The target is nucleoside diphosphate kinase regulator.

Target sequence: MSNHIIVTTGIYDAIKDTLRRKKVSIEEEKRLTEELRKAKQVLRRDLPPDIVTVGRKVTLKDHTLDFEHEYIFVASTKEKLKKNKLSILSDIALAVVGYKVGDVINWPFRDGERKIEILKVEAWEG

Starting minibinder sequence: NNNASYLFDRRIAFQTQLKKFSKVLKKAKSGSSLSSSKLAKLKADLKKRYNFIVKIYKALKKAGDKNAKEFKKIVKEFKKLLKEGLA

Co-folded model of the target and the binder:
């Protein structure tokens, strides 16, 4: 909650590039800009295993829409929605990237605010 | 594209909600006791979700988006549950 996201430099740069390309709404841009300003950048080997990032399987509870779903977050070139593989730069991934298990995030999605809880993060090998 | 993963997430949410509402309404009809206040809240929640999915469907239809057909099906299923739950 307190609420520096923890990301690798590669993910940090990818988010920054997404903002520069105007791929998100103005409210999401404002929120992500602040998250990047506060972000802690680490090497992948130092990234805690409970942090949401690329290459991990993540279970989220959406308290606003009242559902749970398990997502596999992947590099954008490997997105395969039929296999539940979503880009780490998708809107749901951007809302939670760098946060840890137990965090509750209120995120200003384009179509409304959603309250999302991170229930589980697991390694994913494919 | 951004719309595909955005719509994928929303579709999962609404399909999950349909299953949950359907199960609860089936139990209420089969003699499971829900208090009248819990039943009223369920109906209100169902109507709120229906209105939300209709808004997304109308936007997709206006844009000519191919996903409009899938969301139309979900809208019809919510409407059916509303009629059953409000009866």
């Amino acid at each position: 909650m307190s609420n520096h996201i923890i990301v690798t430099t590669g993910i940090y740069d990818a988010i920054k590039d997404t903002l520069r390309r105007k791929k998100v709404s103005i409210e999401e841009e404002k929120r992500l800009t602040e998250e990047l300003r506060k972000a802690k950048q680490v090497l992948r080997r130092d990234l805690p295993p409970d942090i949401v990032t690329v290459g991990r399987k993540v279970t989220l509870k959406d308290h606003t829409l009242d559902f749970e779903h398990e997502y596999i977050f992947v590099a954008s070139t490997k997105e395969k929605l039929k296999k539940n593989k979503l880009s780490i730069l998708s809107d749901i991934a951007l809302a939670v990237v760098g946060y840890k298990v137990g965090d509750v995030i209120n995120w200003p999605f384009r179509d409304g605010e959603r309250k999302i809880e991170i229930l589980k993060v697991e390694a994913w090998e494919g | 594209n951004n719309n595909a993963s955005y719509l994928f997430d929303r579709r999962i949410a609404f399909q999950t909600q349909l299953k949950k509402f359907s199960k609860v309404l089936k139990k209420a009809k089969s003699g499971s006791s829900l208090s009248s206040s819990k039943l009223a809240k369920l109906k209100a929640d169902l109507k709120k979700r229906y209105n939300f999915i209709v808004k997304i469907y109308k936007a997709l239809k206006k844009a000519g988006d191919k996903n409009a057909k899938e969301f139309k099906k979900i809208v019809k299923e919510f409407k059916k549950l509303l009629k059953e739950g409000l009866a």

All structures and effects on binding described here are computed, and none has been measured.

The first mutant changes binder asparagine 3 to glutamine and phenylalanine 52 to leucine, and predicted affinity increases. In the binder's N-terminal loop, Asn3 has no stable partner, whereas the longer Gln3 hydrogen bonds to target Arg110. In helix 2, Phe52 rests against target Leu65, while the smaller Leu52 only grazes target Asp111. Binder Tyr6 and Arg49 also gain packing against target Arg110 and Leu65, respectively. Either mutation could account for the gain, and both enter the parent sequence on which the next mutant is built.

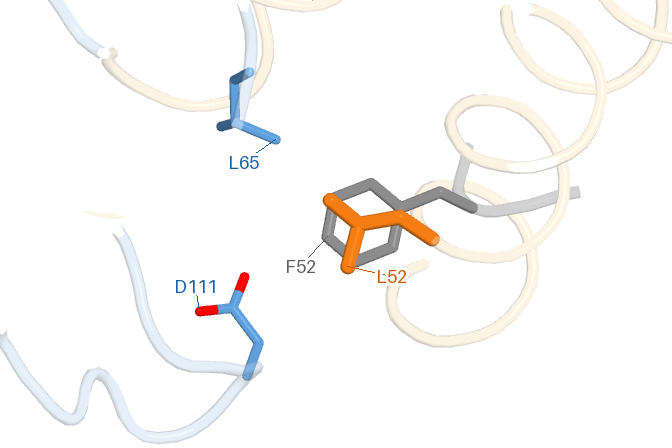
Phenylalanine 52 to leucine beside target Leu65 and Asp111, with the old side chain in gray, the new one in orange and target residues in blue. In every panel, a dashed line is a polar contact in that particular model; a bond that most other predictions lack is treated as absent in the text.

Changing serine 5 to tryptophan and isoleucine 12 to threonine makes the modelled interaction far weaker. In the parent sequence, loop residue Ser5 lies against target Leu86, and Ile12 in helix 1 covers target Phe67 and His69. The mutant cannot be placed reliably on the target, so its contacts are unknown. Tryptophan may be too bulky, and threonine offers the two rings less nonpolar surface. Neither mutation is kept.

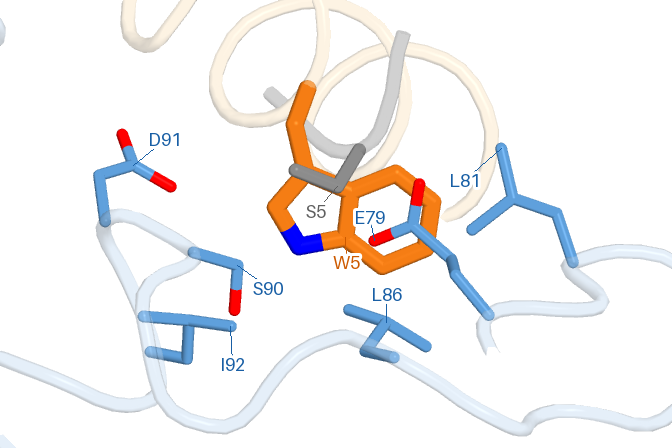
Serine 5 to tryptophan, laid onto the parent pose, with target Glu79, Leu81, Leu86 and Asp91.

With asparagine 1 to tyrosine and lysine 20 to histidine, predicted affinity decreases sharply. Binder Asn1 only brushes target Glu79, while Lys20 in helix 1 hydrogen bonds to the backbone of target Asp66, despite lying near the like-charged target Lys61. A shorter histidine might not reach that backbone, but no dependable binding geometry emerges, and the old contacts do little to explain so large a loss. The parent sequence stands.

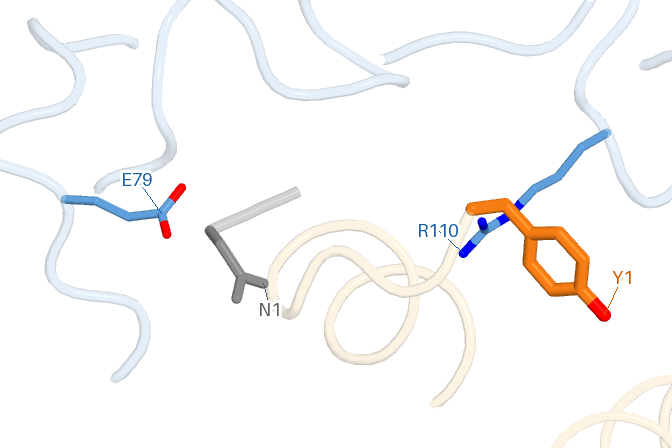
Asparagine 1 to tyrosine, laid onto the parent pose, with target Glu79 and Arg110.

Two mutations in helix 1, aspartate 9 to glutamate and threonine 16 to isoleucine, leave predicted affinity about the same. Glu9 preserves the hydrogen bond to target Tyr71 and the salt bridge with target Arg114, and adds packing against target Tyr71 and Ile92. Ile16 meets target Phe67 as threonine does. Elsewhere, binder Ile12 loses contact with that ring, and binder Gln17 loses its hydrogen bond to the target Leu65 backbone. Gains and losses may cancel, and the pair is not carried forward.

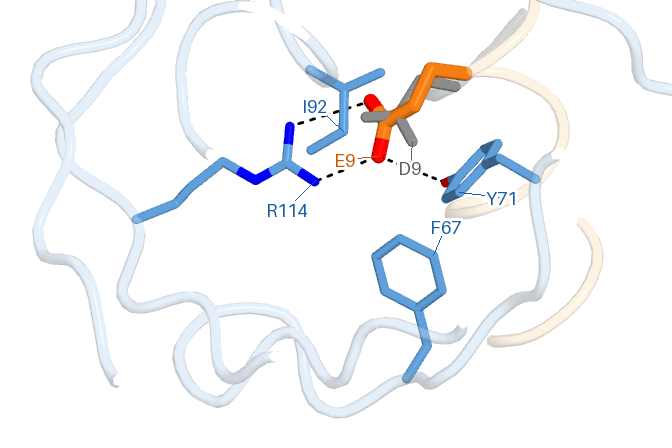
Aspartate 9 to glutamate, with target Phe67, Tyr71, Ile92 and Arg114.

The modelled interaction gets stronger on mutating arginine 49 to phenylalanine. Arg49, in binder helix 2, hydrogen bonds to the backbone of target Thr64 and leans on target Leu65. Phe49 gives up the hydrogen bond and keeps the leucine contact, which suggests that a nonpolar ring suits this spot in the current arrangement. Phe49 joins the parent sequence.

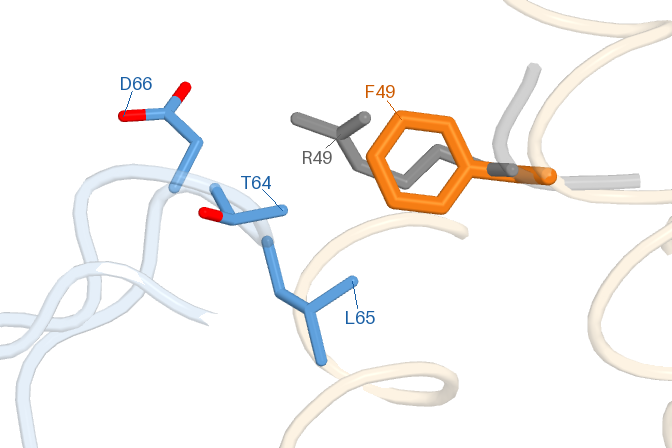
Arginine 49 to phenylalanine, with target Thr64, Leu65 and Asp66.

Combining tyrosine 6 to phenylalanine with alanine 28 to isoleucine has no clear effect on predicted affinity. Binder Tyr6 lies along target Arg110 and Asp111 and hydrogen bonds to the aspartate. Phe6, lacking the hydroxyl, retains only the packing. Position 28 in helix 1 makes no lasting contact with the target as either residue. The parent sequence is unchanged.

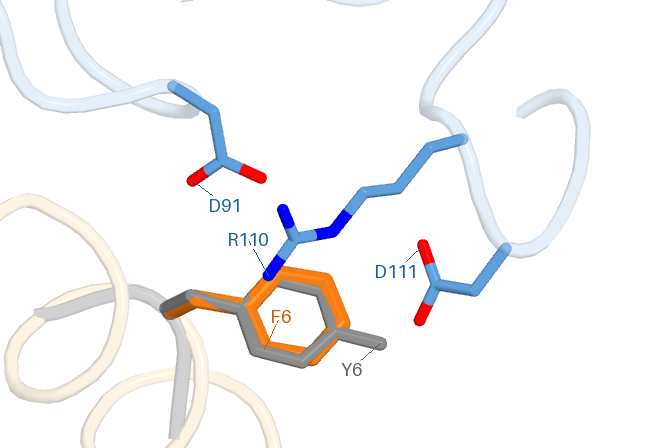
Tyrosine 6 to phenylalanine, with target Asp91, Arg110 and Asp111.

The mutant carrying aspartate 9 to methionine and alanine 13 to valine shows a large decrease in predicted affinity. Met9 trades the bonds to target Tyr71 and Arg114 for packing against target His69, Tyr71 and Leu86. Val13 keeps alanine's contact with target Phe67 but not with Leu65. Neighbouring binder residues also change partners: Ser5 and Phe8 leave target Leu86 and pick up target Leu81 and Lys82, respectively, and Ile12 leaves target His69. The missing salt bridge probably contributes, although the branched valine may also fit poorly. Both mutations are dropped.

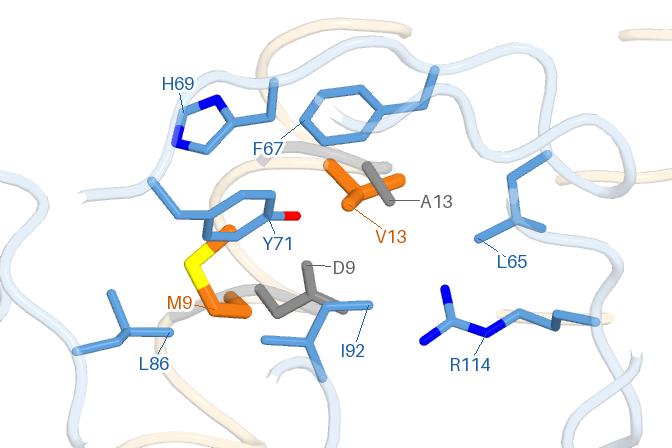
Aspartate 9 to methionine and alanine 13 to valine, with target Leu65, Phe67, His69, Tyr71, Leu86 and Arg114.

On its own, tyrosine 6 to phenylalanine leaves the modelled interaction essentially unchanged. The ring again sits against target Arg110 and Asp111 without the hydrogen bond, so that bond appears to add little. The result also implies that binder Ile28 is not masking an effect in the earlier pair. Tyr6 stays in the parent sequence.

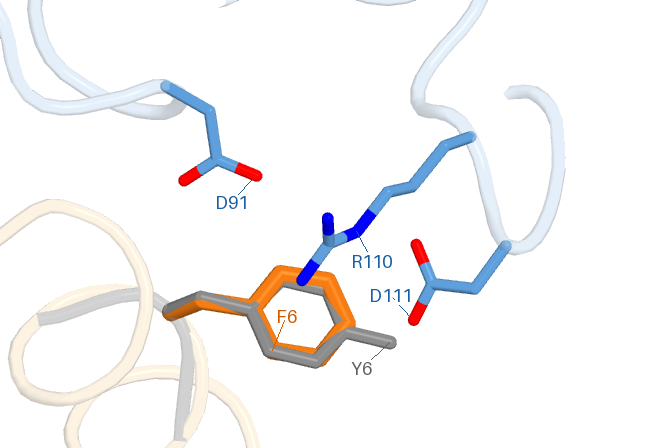
Tyrosine 6 to phenylalanine as a single mutation, with target Asp91, Arg110 and Asp111.

Mutating arginine 10 to glycine and glutamine 17 to histidine greatly weakens the modelled interaction. From helix 1, Arg10 forms salt bridges with target Asp91 and Asp111, and Gln17 hydrogen bonds to the backbone of target Leu65 and Asp66. The mutant has no well-defined position on the target. Glycine cannot form those salt bridges and tends to destabilize helices, which makes it a plausible cause, though histidine may share responsibility. Neither is retained.

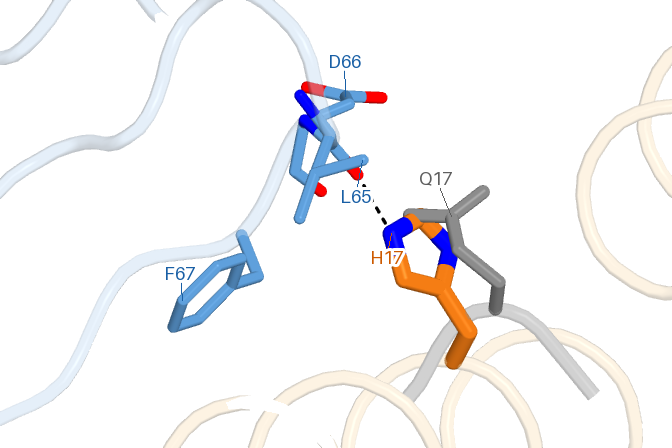
Glutamine 17 to histidine, with target Leu65, Asp66 and Phe67.

Predicted affinity decreases with phenylalanine 8 to tyrosine and isoleucine 56 to valine. Phe8, early in helix 1, nestles against target Leu81, Asn84 and Leu86. Tyr8 keeps these contacts, extends to target His69 and Tyr71, and hydrogen bonds to His69 and Asn84. Position 56 in helix 2 only skims target Asp111 in either form. The added contacts do not explain the decline, which might reflect the cost of burying a hydroxyl or poorer packing within the binder. The pair is set aside.

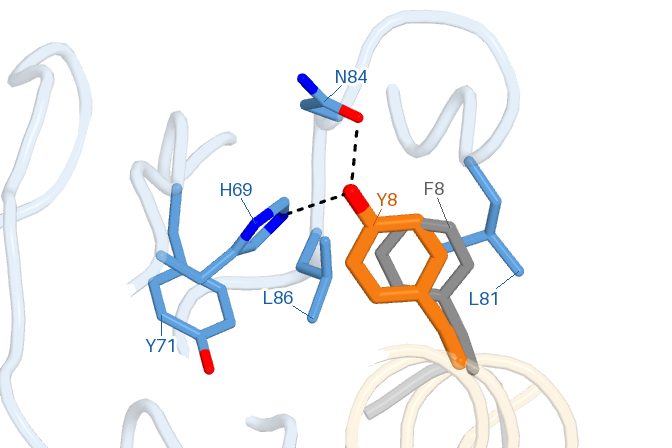
Phenylalanine 8 to tyrosine, with target His69, Tyr71, Leu81, Asn84 and Leu86.

When tyrosine 6 to arginine is paired with phenylalanine 49 to tryptophan, the modelled interaction gets much weaker. Arg6 leaves target Arg110 and Asp111 and touches target Asp91 without forming a salt bridge, while Trp49 stays on target Leu65. Binder Ser5 exchanges its contact with target Leu86 for a hydrogen bond to target Glu79, and the hydrogen bond from binder Asp9 to target Tyr71 gives way to packing. A disturbed loop or the larger ring could be at fault, and neither mutation is adopted.

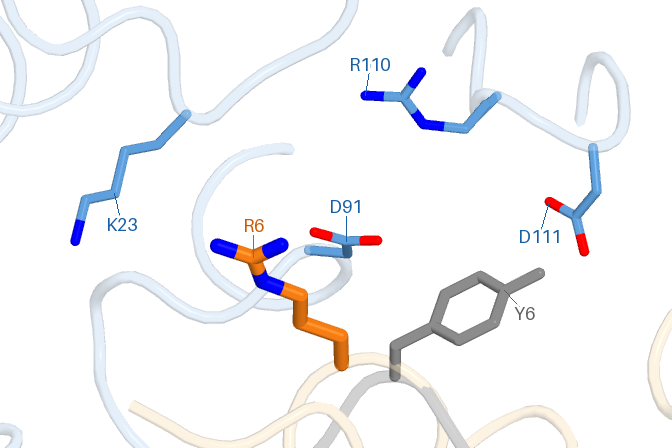
Tyrosine 6 to arginine, with target Lys23, Asp91, Arg110 and Asp111.

Serine 5 to glutamine together with arginine 10 to lysine causes a steep decrease in predicted affinity. Binder Ser5 normally touches target Leu86, and Arg10 bridges target Asp91 and Asp111, but the mutant yields no trustworthy complex for comparison. Lysine keeps the charge yet lacks the broad guanidinium group that may be needed to engage both acids. Glutamine could equally crowd the loop. The parent sequence is kept.

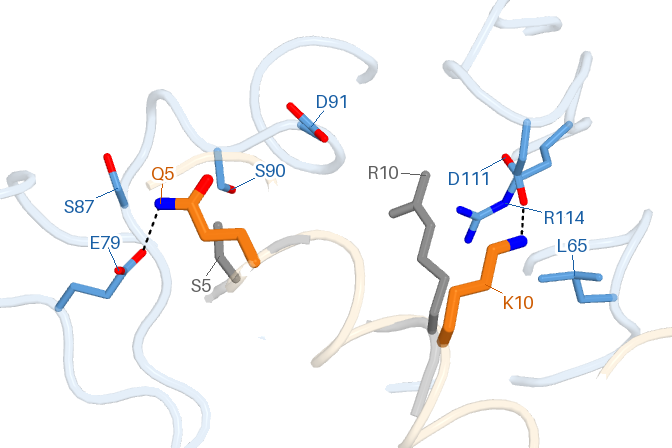
Arginine 10 to lysine and serine 5 to glutamine, with target Glu79, Ser90, Asp91, Asp111 and Arg114.

The single mutation aspartate 9 to tryptophan weakens the modelled interaction. Trp9 spreads across target Tyr71, Ile92, Phe109 and Arg114 and hydrogen bonds to target Asp91, but the salt bridge with Arg114 is gone. Binder Arg10 and Ile56 gain packing against target Asp111, while binder Tyr6, Gln17 and Lys20 lose hydrogen bonds. The extra surface apparently fails to repay the lost polar contacts, and Asp9 remains.

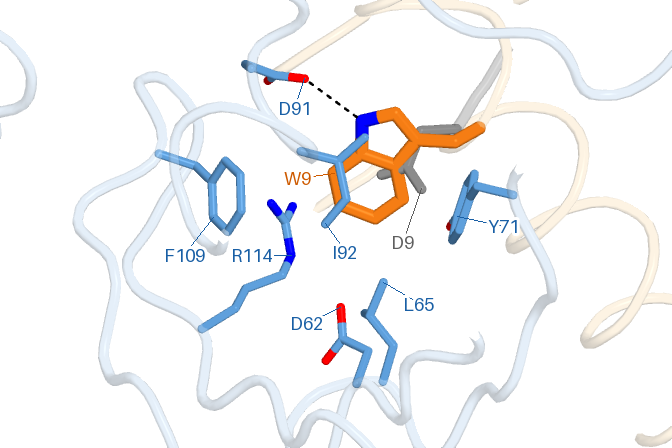
Aspartate 9 to tryptophan, with target Tyr71, Asp91, Ile92, Phe109 and Arg114.

For aspartate 9 to asparagine, predicted affinity also decreases. Asn9 is nearly the same size as aspartate and hydrogen bonds to target Tyr71 and Arg114, but its neutral amide cannot form a salt bridge. Since only the glutamate mutant holds level among those altered here, the negative charge is probably what matters. Asparagine is not taken forward.

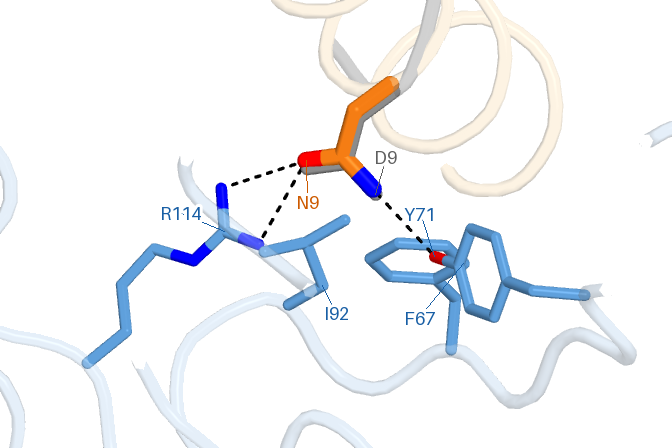
Aspartate 9 to asparagine, with target Phe67, Tyr71, Ile92 and Arg114.

With tyrosine 6 to histidine and phenylalanine 49 to arginine, predicted affinity increases. His6 hydrogen bonds to target Asp91 in place of tyrosine's contacts with target Arg110 and Asp111, and Arg49 replaces packing against target Leu65 with a hydrogen bond to its backbone. Binder Ser5 gains a hydrogen bond to target Glu79, the binder Leu7 backbone bonds to target Asp91, and binder Phe8 reaches target Tyr71. In exchange, binder Asp9 loses its hydrogen bond to that tyrosine, and binder Lys20 loses its hydrogen bond and salt bridge to target Asp66. Because Arg49 undoes an earlier favorable mutation, a loop reseated around His6 is the likelier source of the gain, although no mutant isolates it. Both mutations enter the parent sequence.

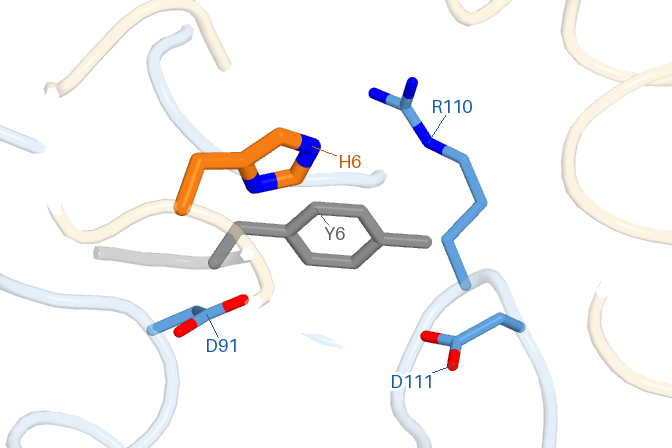
Tyrosine 6 to histidine, with target Asp91, Arg110 and Asp111.

Changing serine 5 to leucine makes the modelled interaction far weaker. Ser5 hydrogen bonds to target Glu79 and fits against target Leu86, whereas Leu5 makes only glancing contact with target Asp91. In helix 2, Leu52, Leu60 and Ala63 come away from target Leu65, Asp111 and Arg110, respectively. A larger, nonpolar side chain thus seems to shift the binder as a whole, and serine is retained.

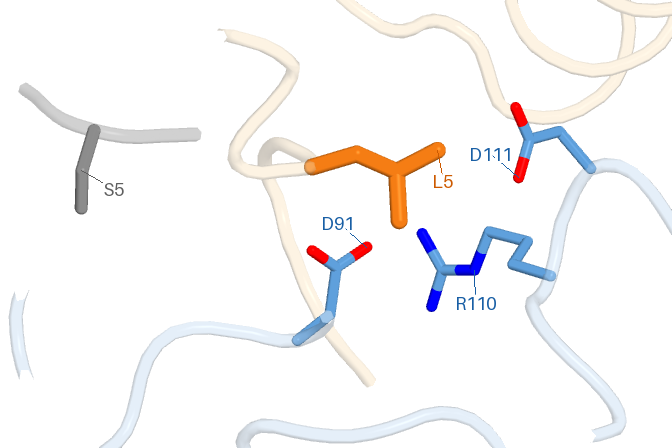
Serine 5 to leucine, with the parent binder laid onto the mutant pose beside target Asp91, Arg110 and Asp111.

Phenylalanine 8 to aspartate greatly decreases predicted affinity. The Phe8 ring covers target Tyr71, Leu81 and Leu86, while Asp8 finds no stable partner, consistent with a short, charged side chain facing a hydrophobic patch. In the binder's loop, Ser5 loses target Glu79 and Leu86, and Leu7 loses its backbone bond to target Asp91. New contacts from binder His6 to target Phe109 and Asp111, and from Leu7 to that aspartate, evidently do not compensate. The mutation is discarded.

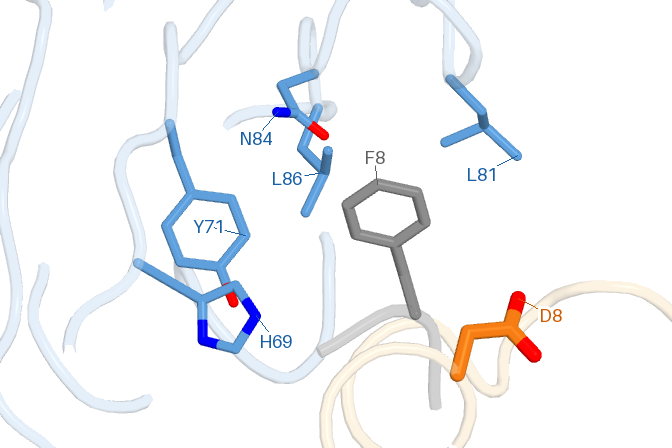
Phenylalanine 8 to aspartate, with target His69, Tyr71, Leu81, Asn84 and Leu86.

The best design overall carries asparagine 3 to glutamine, tyrosine 6 to histidine and phenylalanine 52 to leucine, and its predicted affinity is far higher than that of the starting sequence.

Final sequence: NNQASHLFDRRIAFQTQLKKFSKVLKKAKSGSSLSSSKLAKLKADLKKRYNLIVKIYKALKKAGDKNAKEFKKIVKEFKKLLKEGLA

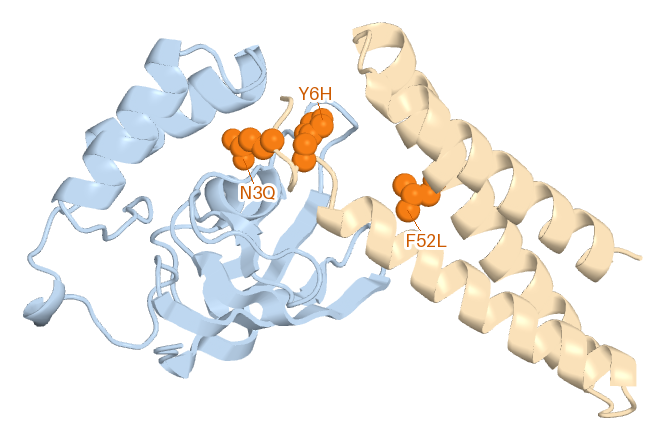
The final complex, with the target in pale blue, the binder in pale orange and side chains that differ from the start as orange spheres.

The predictions favor a binder anchored by its N-terminal loop and helix 1. Single mutations give the clearest support for a small polar residue at position 5 beside target Glu79 and Leu86, a nonpolar ring at position 8 over target Tyr71, Leu81 and Leu86, and a carboxylate at position 9 facing target Arg114. Paired mutations point, less directly, to histidine at position 6 bonding to target Asp91 and arginine at position 10 spanning target Asp91 and Asp111.

Around this core, binder Ile12, Ala13 and Thr16 surround target Phe67, binder Phe14 and Leu52 cover target Leu65, and binder Gln17 bonds to the adjoining backbone. Position 49 can meet target Leu65 with either phenylalanine or arginine, and nonpolar residues farther along helix 2 rest against target Arg110 and Asp111. The predictions argue against enlarging position 5, placing an acid at position 8, neutralizing position 9 and, more tentatively, replacing Arg10. Additional contacts alone do not ensure a stronger modelled interaction, particularly when they come at the cost of the salt bridge to target Arg114.